Scientist: Which surface does this minibinder cover on its target, a Bacteroidota acyl-CoA thioesterase?

Target: MMEEKINQSEVRQFRTVFPGTINSNGSLFGGLTMKWMDETAYISATRFSRRELFTIRVEKIRFLKTIRPDTFVELIAKVESEETYRINVKVEIFEEDRYSGNREKAVDGIFIFGCRDENSKLGKIAEKE

Starting binder: GLPGVKPPIIVIVPPKRKDPDVIDDNIEAREALGDPEPDQEYTFKSTSKAQKELDEADKEANQ

Structure prediction before any mutation:
Amino acid sequence: MMEEKINQSEVRQFRTVFPGTINSNGSLFGGLTMKWMDETAYISATRFSRRELFTIRVEKIRFLKTIRPDTFVELIAKVESEETYRINVKVEIFEEDRYSGNREKAVDGIFIFGCRDENSKLGKIAEKE
Amino acid sequence: GLPGVKPPIIVIVPPKRKDPDVIDDNIEAREALGDPEPDQEYTFKSTSKAQKELDEADKEANQ
Repeated sequence: MMEEKINQSEVRQFRTVFPGTINSNGSLFGGLTMKWMDETAYISATRFSRRELFTIRVEKIRFLKTIRPDTFVELIAKVESEETYRINVKVEIFEEDRYSGNREKAVDGIFIFGCRDENSKLGKIAEKE
Repeated sequence: GLPGVKPPIIVIVPPKRKDPDVIDDNIEAREALGDPEPDQEYTFKSTSKAQKELDEADKEANQ
């Protein structure tokens, strides 16, 4: 059932923001942030589809606040919808203050995955076997 | 933004690369944004064939 399949796609991943991940402005490198989101989203999309996927596009990503050193981050990915040629995965990052435990949403966006057909063109998601 | 007006989506497309990966291709572009405005939405694309195929597929689905 599609609703249950979507619910089972949720993936949560936790990371510590170490000094080596901080840019010169004292916040988490934005590129690394996107890379972590993509990895989490890939797991979500793969659990949903069981296809060999690749990331095509990152849509409507917002960098709501900077992620500071000495925090924890939780990445939450879940399939939002399936379309003919793509799987849309919603990804959120929550920053947690290491000492107070307060959480704030820091980043959100949609990660778009696709697969290849037998002719190496973009394949229909539902057509596998 | 303010009163009922949504800011436009800024679309980032990096220079063409041999084997494009949308995340890897956009690392430098993302860092160049620095600390972007909180209410600004961005879309990161690549110059890959898959990006073009998706654009065509979206047009077809919207017909």

Colleague: It covers an exposed strand running from the target's Phe54 to Phe63, the helix around Met34, and a neighboring patch with Arg86, Arg116 and Leu122. All structures and binding effects here are computed, not measured.

Scientist: Which is predicted to bind more tightly, the starting binder or its Asp35→Thr, Ala50→Val variant?

Colleague: The starting binder, by far. Its Asp35 only grazes the target, while Ala50 rests against the target's Phe54. The variant has no reliable placement. Valine may crowd that spot, but neither mutation is tested alone.

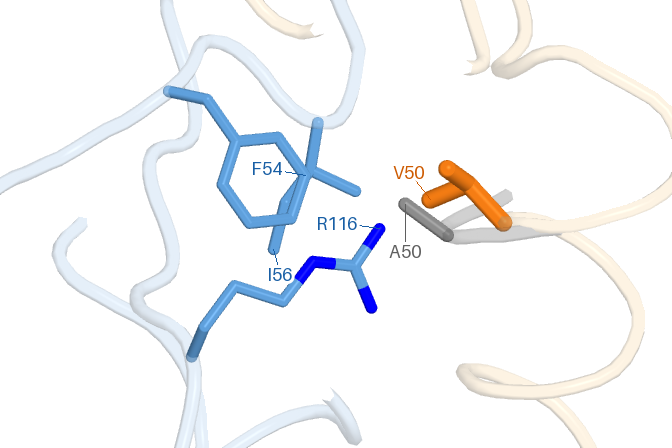
Ala50→Val near the target's Phe54 and Ile56, with the old side chain gray, the new one orange and target residues blue. Here and below, any dashes link polar atoms that lie close in one sampled model; a bond that most other predictions lack is treated as absent in the text.

Scientist: Would Ile23→Arg with Asn26→Phe hurt the binder's grip?

Colleague: No, the predicted grip improves, making this the running best. Arg23 trades isoleucine's contacts with the target's Met34, Lys35 and Asp38 for a salt bridge to Asp38. Asn26 hardly reached the target, whereas Phe26 lies along its strand from Thr55 to Val58, plausibly burying more surface. Either mutation could be responsible.

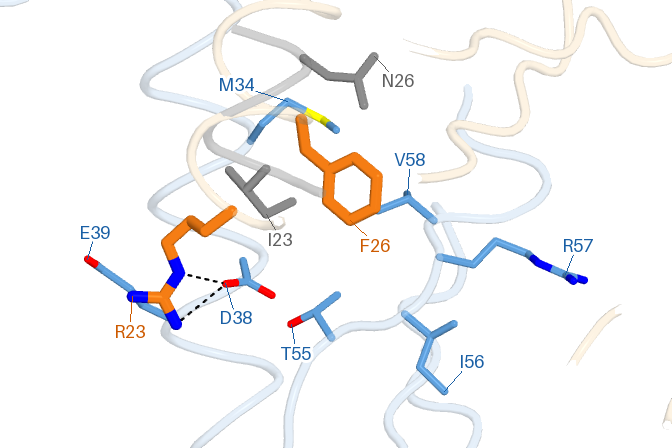
Ile23→Arg and Asn26→Phe with the target's Asp38 and Thr55 to Val58.

Scientist: Would swapping in Ala50→Val and Glu53→Leu improve our hit?

Colleague: No, a large predicted setback, with no trustworthy pose. Ala50 nestles against the target's Phe54 and Ile56. Glu53 pairs with its Arg116 and hydrogen-bonds to its Leu122 backbone, which leucine's side chain cannot do. Valine at 50 is again suspect, though unproven.

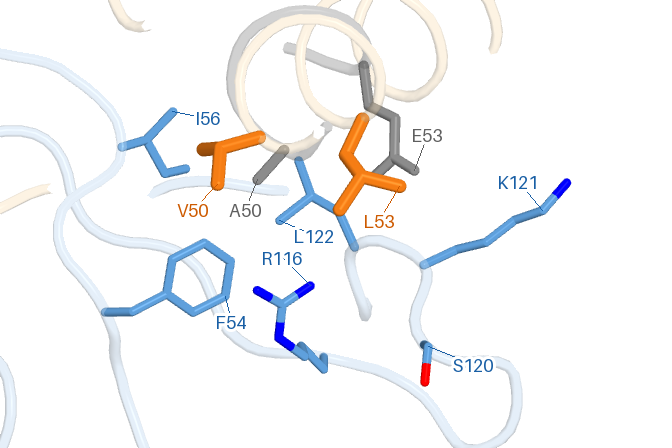
Ala50→Val and Glu53→Leu near the target's Phe54, Arg116 and Leu122.

Scientist: Is binding worse or better with Asp21→Asn and Arg23→Ile?

Colleague: Better, as modelled, so both are carried forward. Position 21 has no stable contact either way. The restored Ile23 leans on the target's Asp38 without a salt bridge, so that bridge seems dispensable and Phe26 looks the likelier source of the earlier gain.

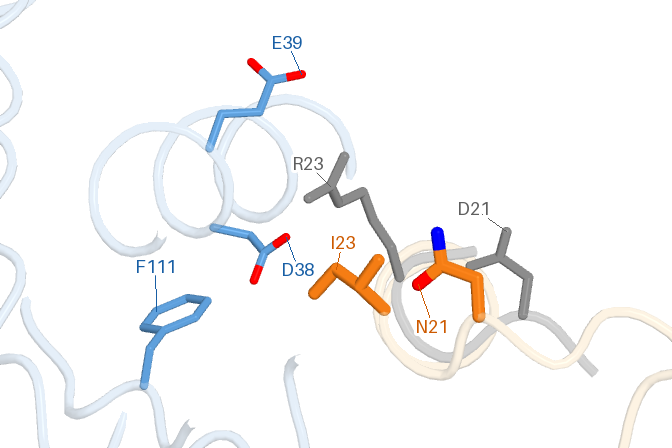
Asp21→Asn and Arg23→Ile with the target's Asp38 and Glu39.

Scientist: How does the Lys45→Leu, Ala50→Arg variant compare with the running best?

Colleague: The running best is predicted to bind more tightly. Leu45 touches the target's Arg57 as lysine did. Arg50 still meets the target's Phe54 but brings positive charge near its Arg116, so repulsion may contribute.

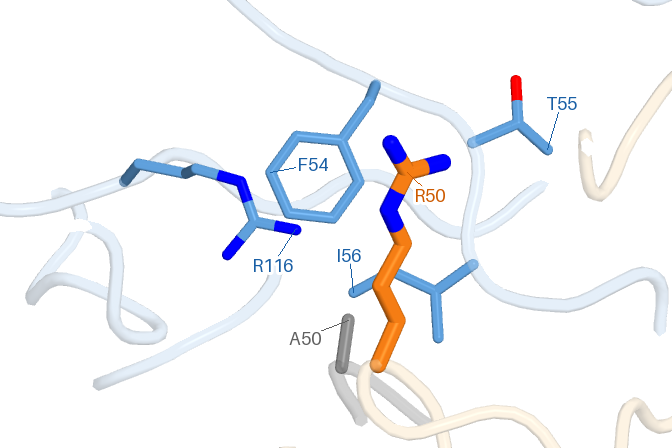
Ala50→Arg near the target's Phe54 and Arg116.

Scientist: Would Arg30→Ala with Asp55→Ile weaken the hold?

Colleague: Yes, the predicted hold weakens. Arg30 stretches across the target's Gly30, Gly31, Met34 and Phe63, while alanine reaches only Met34. Ile55 loses aspartate's salt bridge to the target's Arg57, and the binder's Asp58 loses its bridge to Arg86. Both mutations plausibly cost something.

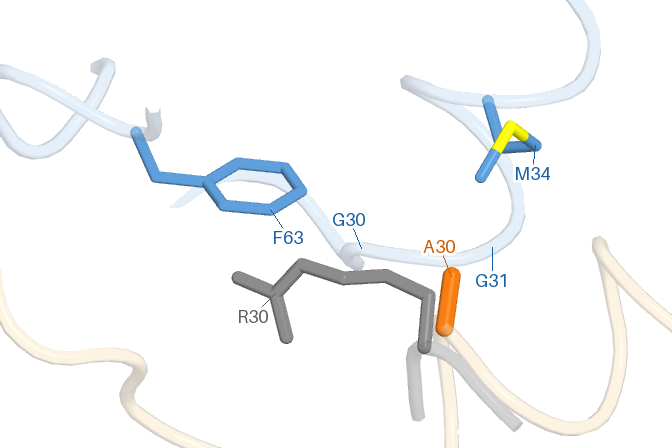
Arg30→Ala with the target's Gly30, Gly31, Met34 and Phe63.

Scientist: Would Tyr42→Leu with Lys45→Gln be an upgrade?

Colleague: No, a predicted setback. Leu42 keeps the backbone hydrogen bonds to the target's Lys60 and Ile61 and still touches its Phe63. Gln45 stays against its Arg57. These contacts don't explain the loss.

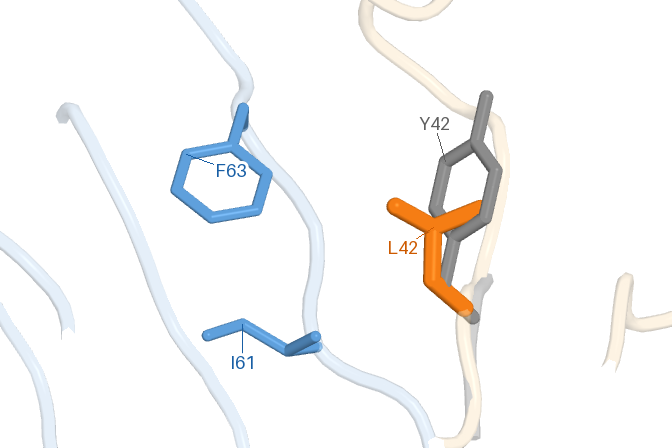
Tyr42→Leu beside the target's Ile61 and Phe63.

Scientist: Is binding worse or better with Tyr42→Val and Lys45→His?

Colleague: Much worse, in the prediction. The backbone pairing survives and His45 still meets the target's Arg57, but Val42 touches its Ile61 instead of Phe63, and the binder's Ile9 leaves its Lys60. An aromatic ring may cover this strand edge better, though position 45 changes in both comparisons.

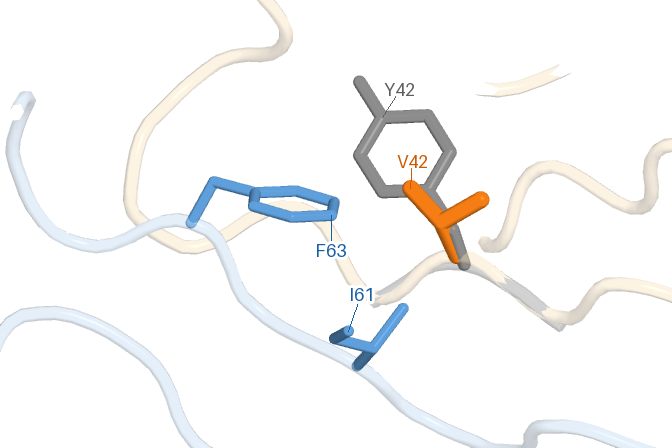
Tyr42→Val beside the target's Ile61 and Phe63.

Scientist: Which binds more tightly, the running best or the Glu53→Tyr, Leu54→Gln variant?

Colleague: The running best is expected to. Tyr53 lies against the target's Lys121 and Leu122 but gives up the Arg116 salt bridge and the backbone hydrogen bond. Leu54 sits among the target's Ile56, Arg57, Arg86 and Leu122, and polar glutamine keeps only Ile56 and Leu122.

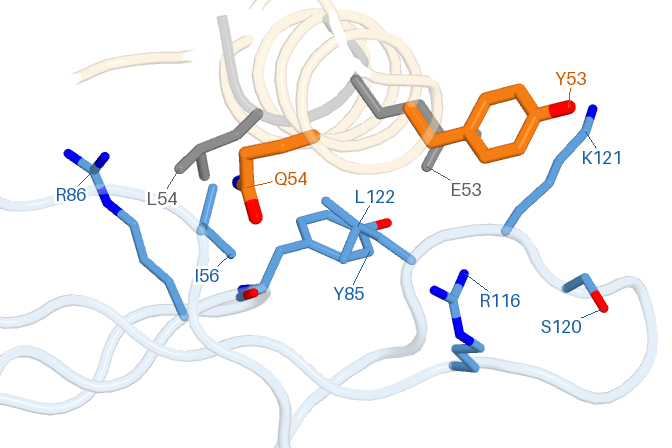
Glu53→Tyr and Leu54→Gln near the target's Ile56, Arg86, Arg116 and Leu122.

Scientist: Would Asp35→Ser with Leu54→Ala hurt the grip?

Colleague: Yes, predicted binding weakens. Position 35 just brushes the target's Asn25 either way, while Ala54 retains only its Ile56. Together with the glutamine variant, this suggests that position 54 needs hydrophobic bulk.

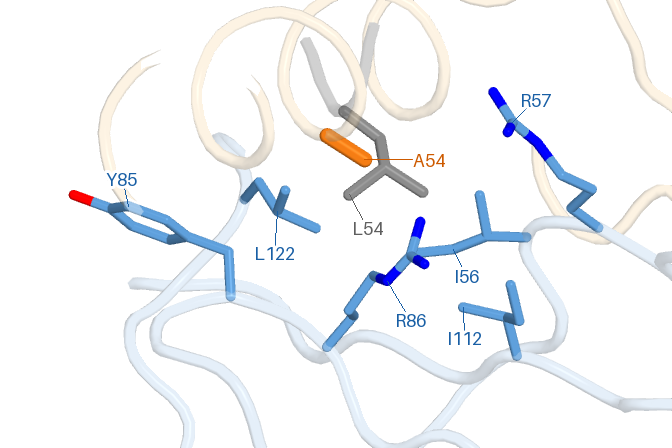
Leu54→Ala with the target's Ile56, Arg57, Arg86 and Leu122.

Scientist: Would Phe26→Asp with Pro38→Phe improve our hit?

Colleague: No, a large predicted setback, leaving the binding arrangement uncertain. Aspartate replaces the ring covering the target's Ile56 to Val58 with a charge that is costly to bury. Phenylalanine may also be too large where Pro38 meets the target's Leu64.

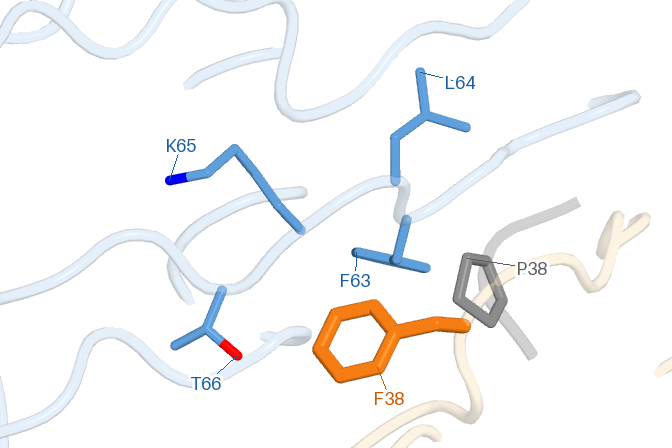
Pro38→Phe near the target's Phe63, Leu64 and Lys65.

Scientist: Is binding worse or better with Pro14→Lys and Pro38→Ile?

Colleague: Predicted to be better, and this becomes the running best. Position 14 stays off the interface, and Ile38 takes over proline's contact with the target's Leu64. The binder's Pro20 and Asn21 now reach the target's Phe54, and Asn21 hydrogen-bonds to its Thr55 backbone. Replacing rigid prolines may let the loops settle differently.

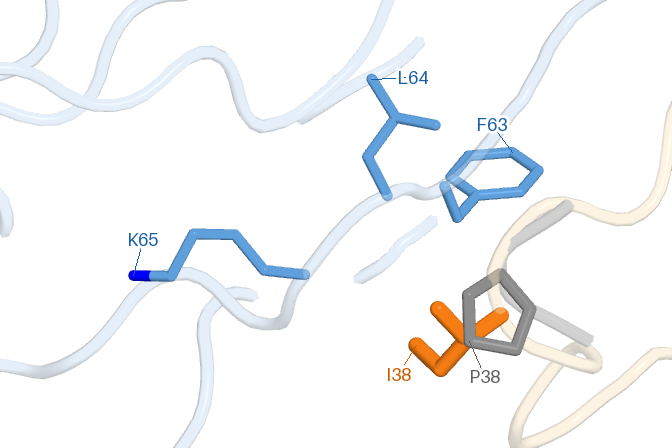
Pro38→Ile beside the target's Phe63, Leu64 and Lys65.

Scientist: How does the Ile38→Ala, Glu53→Phe variant compare with the running best?

Colleague: Its predicted binding is far weaker, with no dependable pose. Alanine offers the target's Leu64 less surface, and phenylalanine cannot pair with its Arg116. Every replacement of Glu53 so far accompanies a loss, though always alongside another mutation.

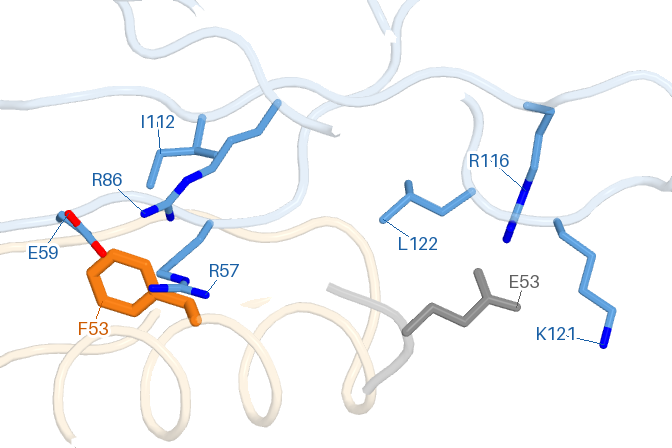
Glu53→Phe laid onto the earlier design's pose, near the target's Arg116, Lys121 and Leu122.

Scientist: Would Asp39→Ala with Gln51→Glu hurt binding?

Colleague: No, predicted binding holds about steady, and the running best stays. Ala39 forms a backbone hydrogen bond with the target's Phe63, which aspartate only skimmed. Glu51 turns a hydrogen bond to the target's Arg57 into a salt bridge. However, the binder's Asn21 and Val22 lose their bonds to the target's Thr55, perhaps cancelling those gains.

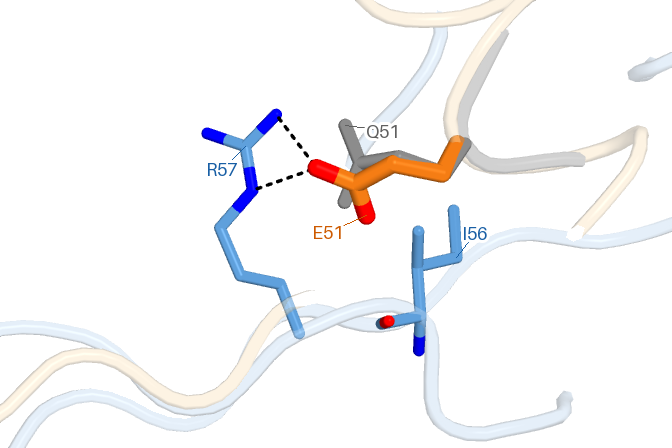
Gln51→Glu beside the target's Ile56 and Arg57.

Scientist: Would Arg30→Glu with Ile38→Val be an improvement?

Colleague: No, a predicted setback. Val38 still touches the target's Leu64, but Glu30 loses arginine's contacts with the target's helix and Phe63, and the binder's Ile27 and Glu31 also loosen from that helix. As with alanine, arginine's reach seems to be missed.

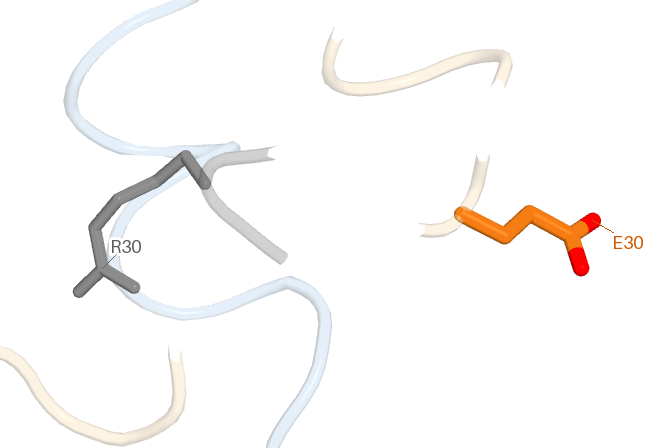
Arg30→Glu, with the old binder laid onto the new pose and no target residue close enough to draw.

Scientist: Is binding worse or better with Ile10→Thr and Val11→Ile?

Colleague: Better, as computed, so both are kept. Neither position makes steady contact with the target before or after, so the effect is probably indirect. The binder's Asp35 now engages the target's Asn23 and Asn25, and Ile38 reaches its Lys65, while Tyr42 slips off its Phe63.

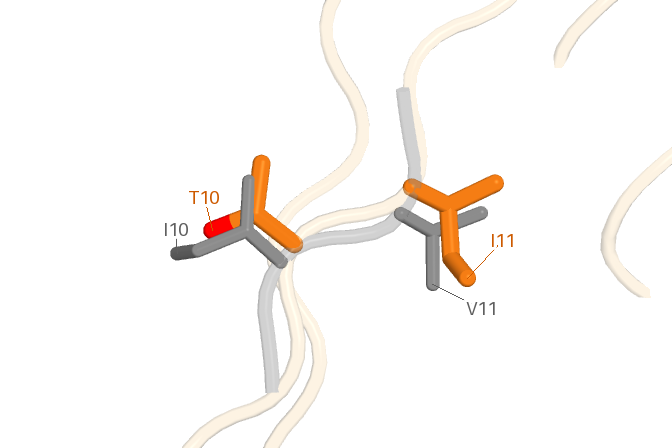
Ile10→Thr and Val11→Ile, with no target residue close enough to draw.

Scientist: Which design is best overall?

Colleague: That last variant, which is predicted to bind far better than the start, with a confidently modelled interface. It carries Ile10→Thr, Val11→Ile, Pro14→Lys, Asp21→Asn, Asn26→Phe and Pro38→Ile.

Final binder: GLPGVKPPITIIVKPKRKDPNVIDDFIEAREALGDPEIDQEYTFKSTSKAQKELDEADKEANQ

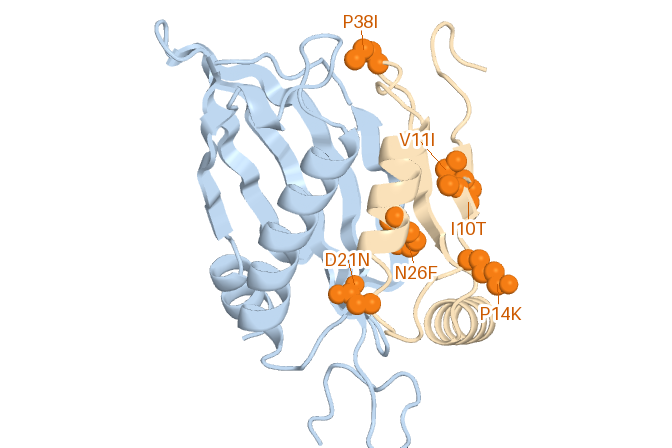
The final complex, with the target pale blue, the binder pale orange and side chains that differ from the start as orange spheres.

Scientist: What does this target want from a binder?

Colleague: The predictions favor a binder strand, here Tyr42 to Phe44, pairing with the target's backbone at Val58, Lys60 and Ile61. Around it they favor an aromatic ring at binder position 26, arginine's reach at 30, a medium hydrophobic side chain at 38, a small one at 50 and leucine at 54. The binder's acidic Glu53, Asp55 and Asp58 complement the target's Arg116, Arg57 and Arg86.

They disfavor bulk or positive charge at 50, acids at 26 or 30, small or polar side chains at 54, and replacing Glu53 or Tyr42. Since the mutations come in pairs, each preference remains an inference.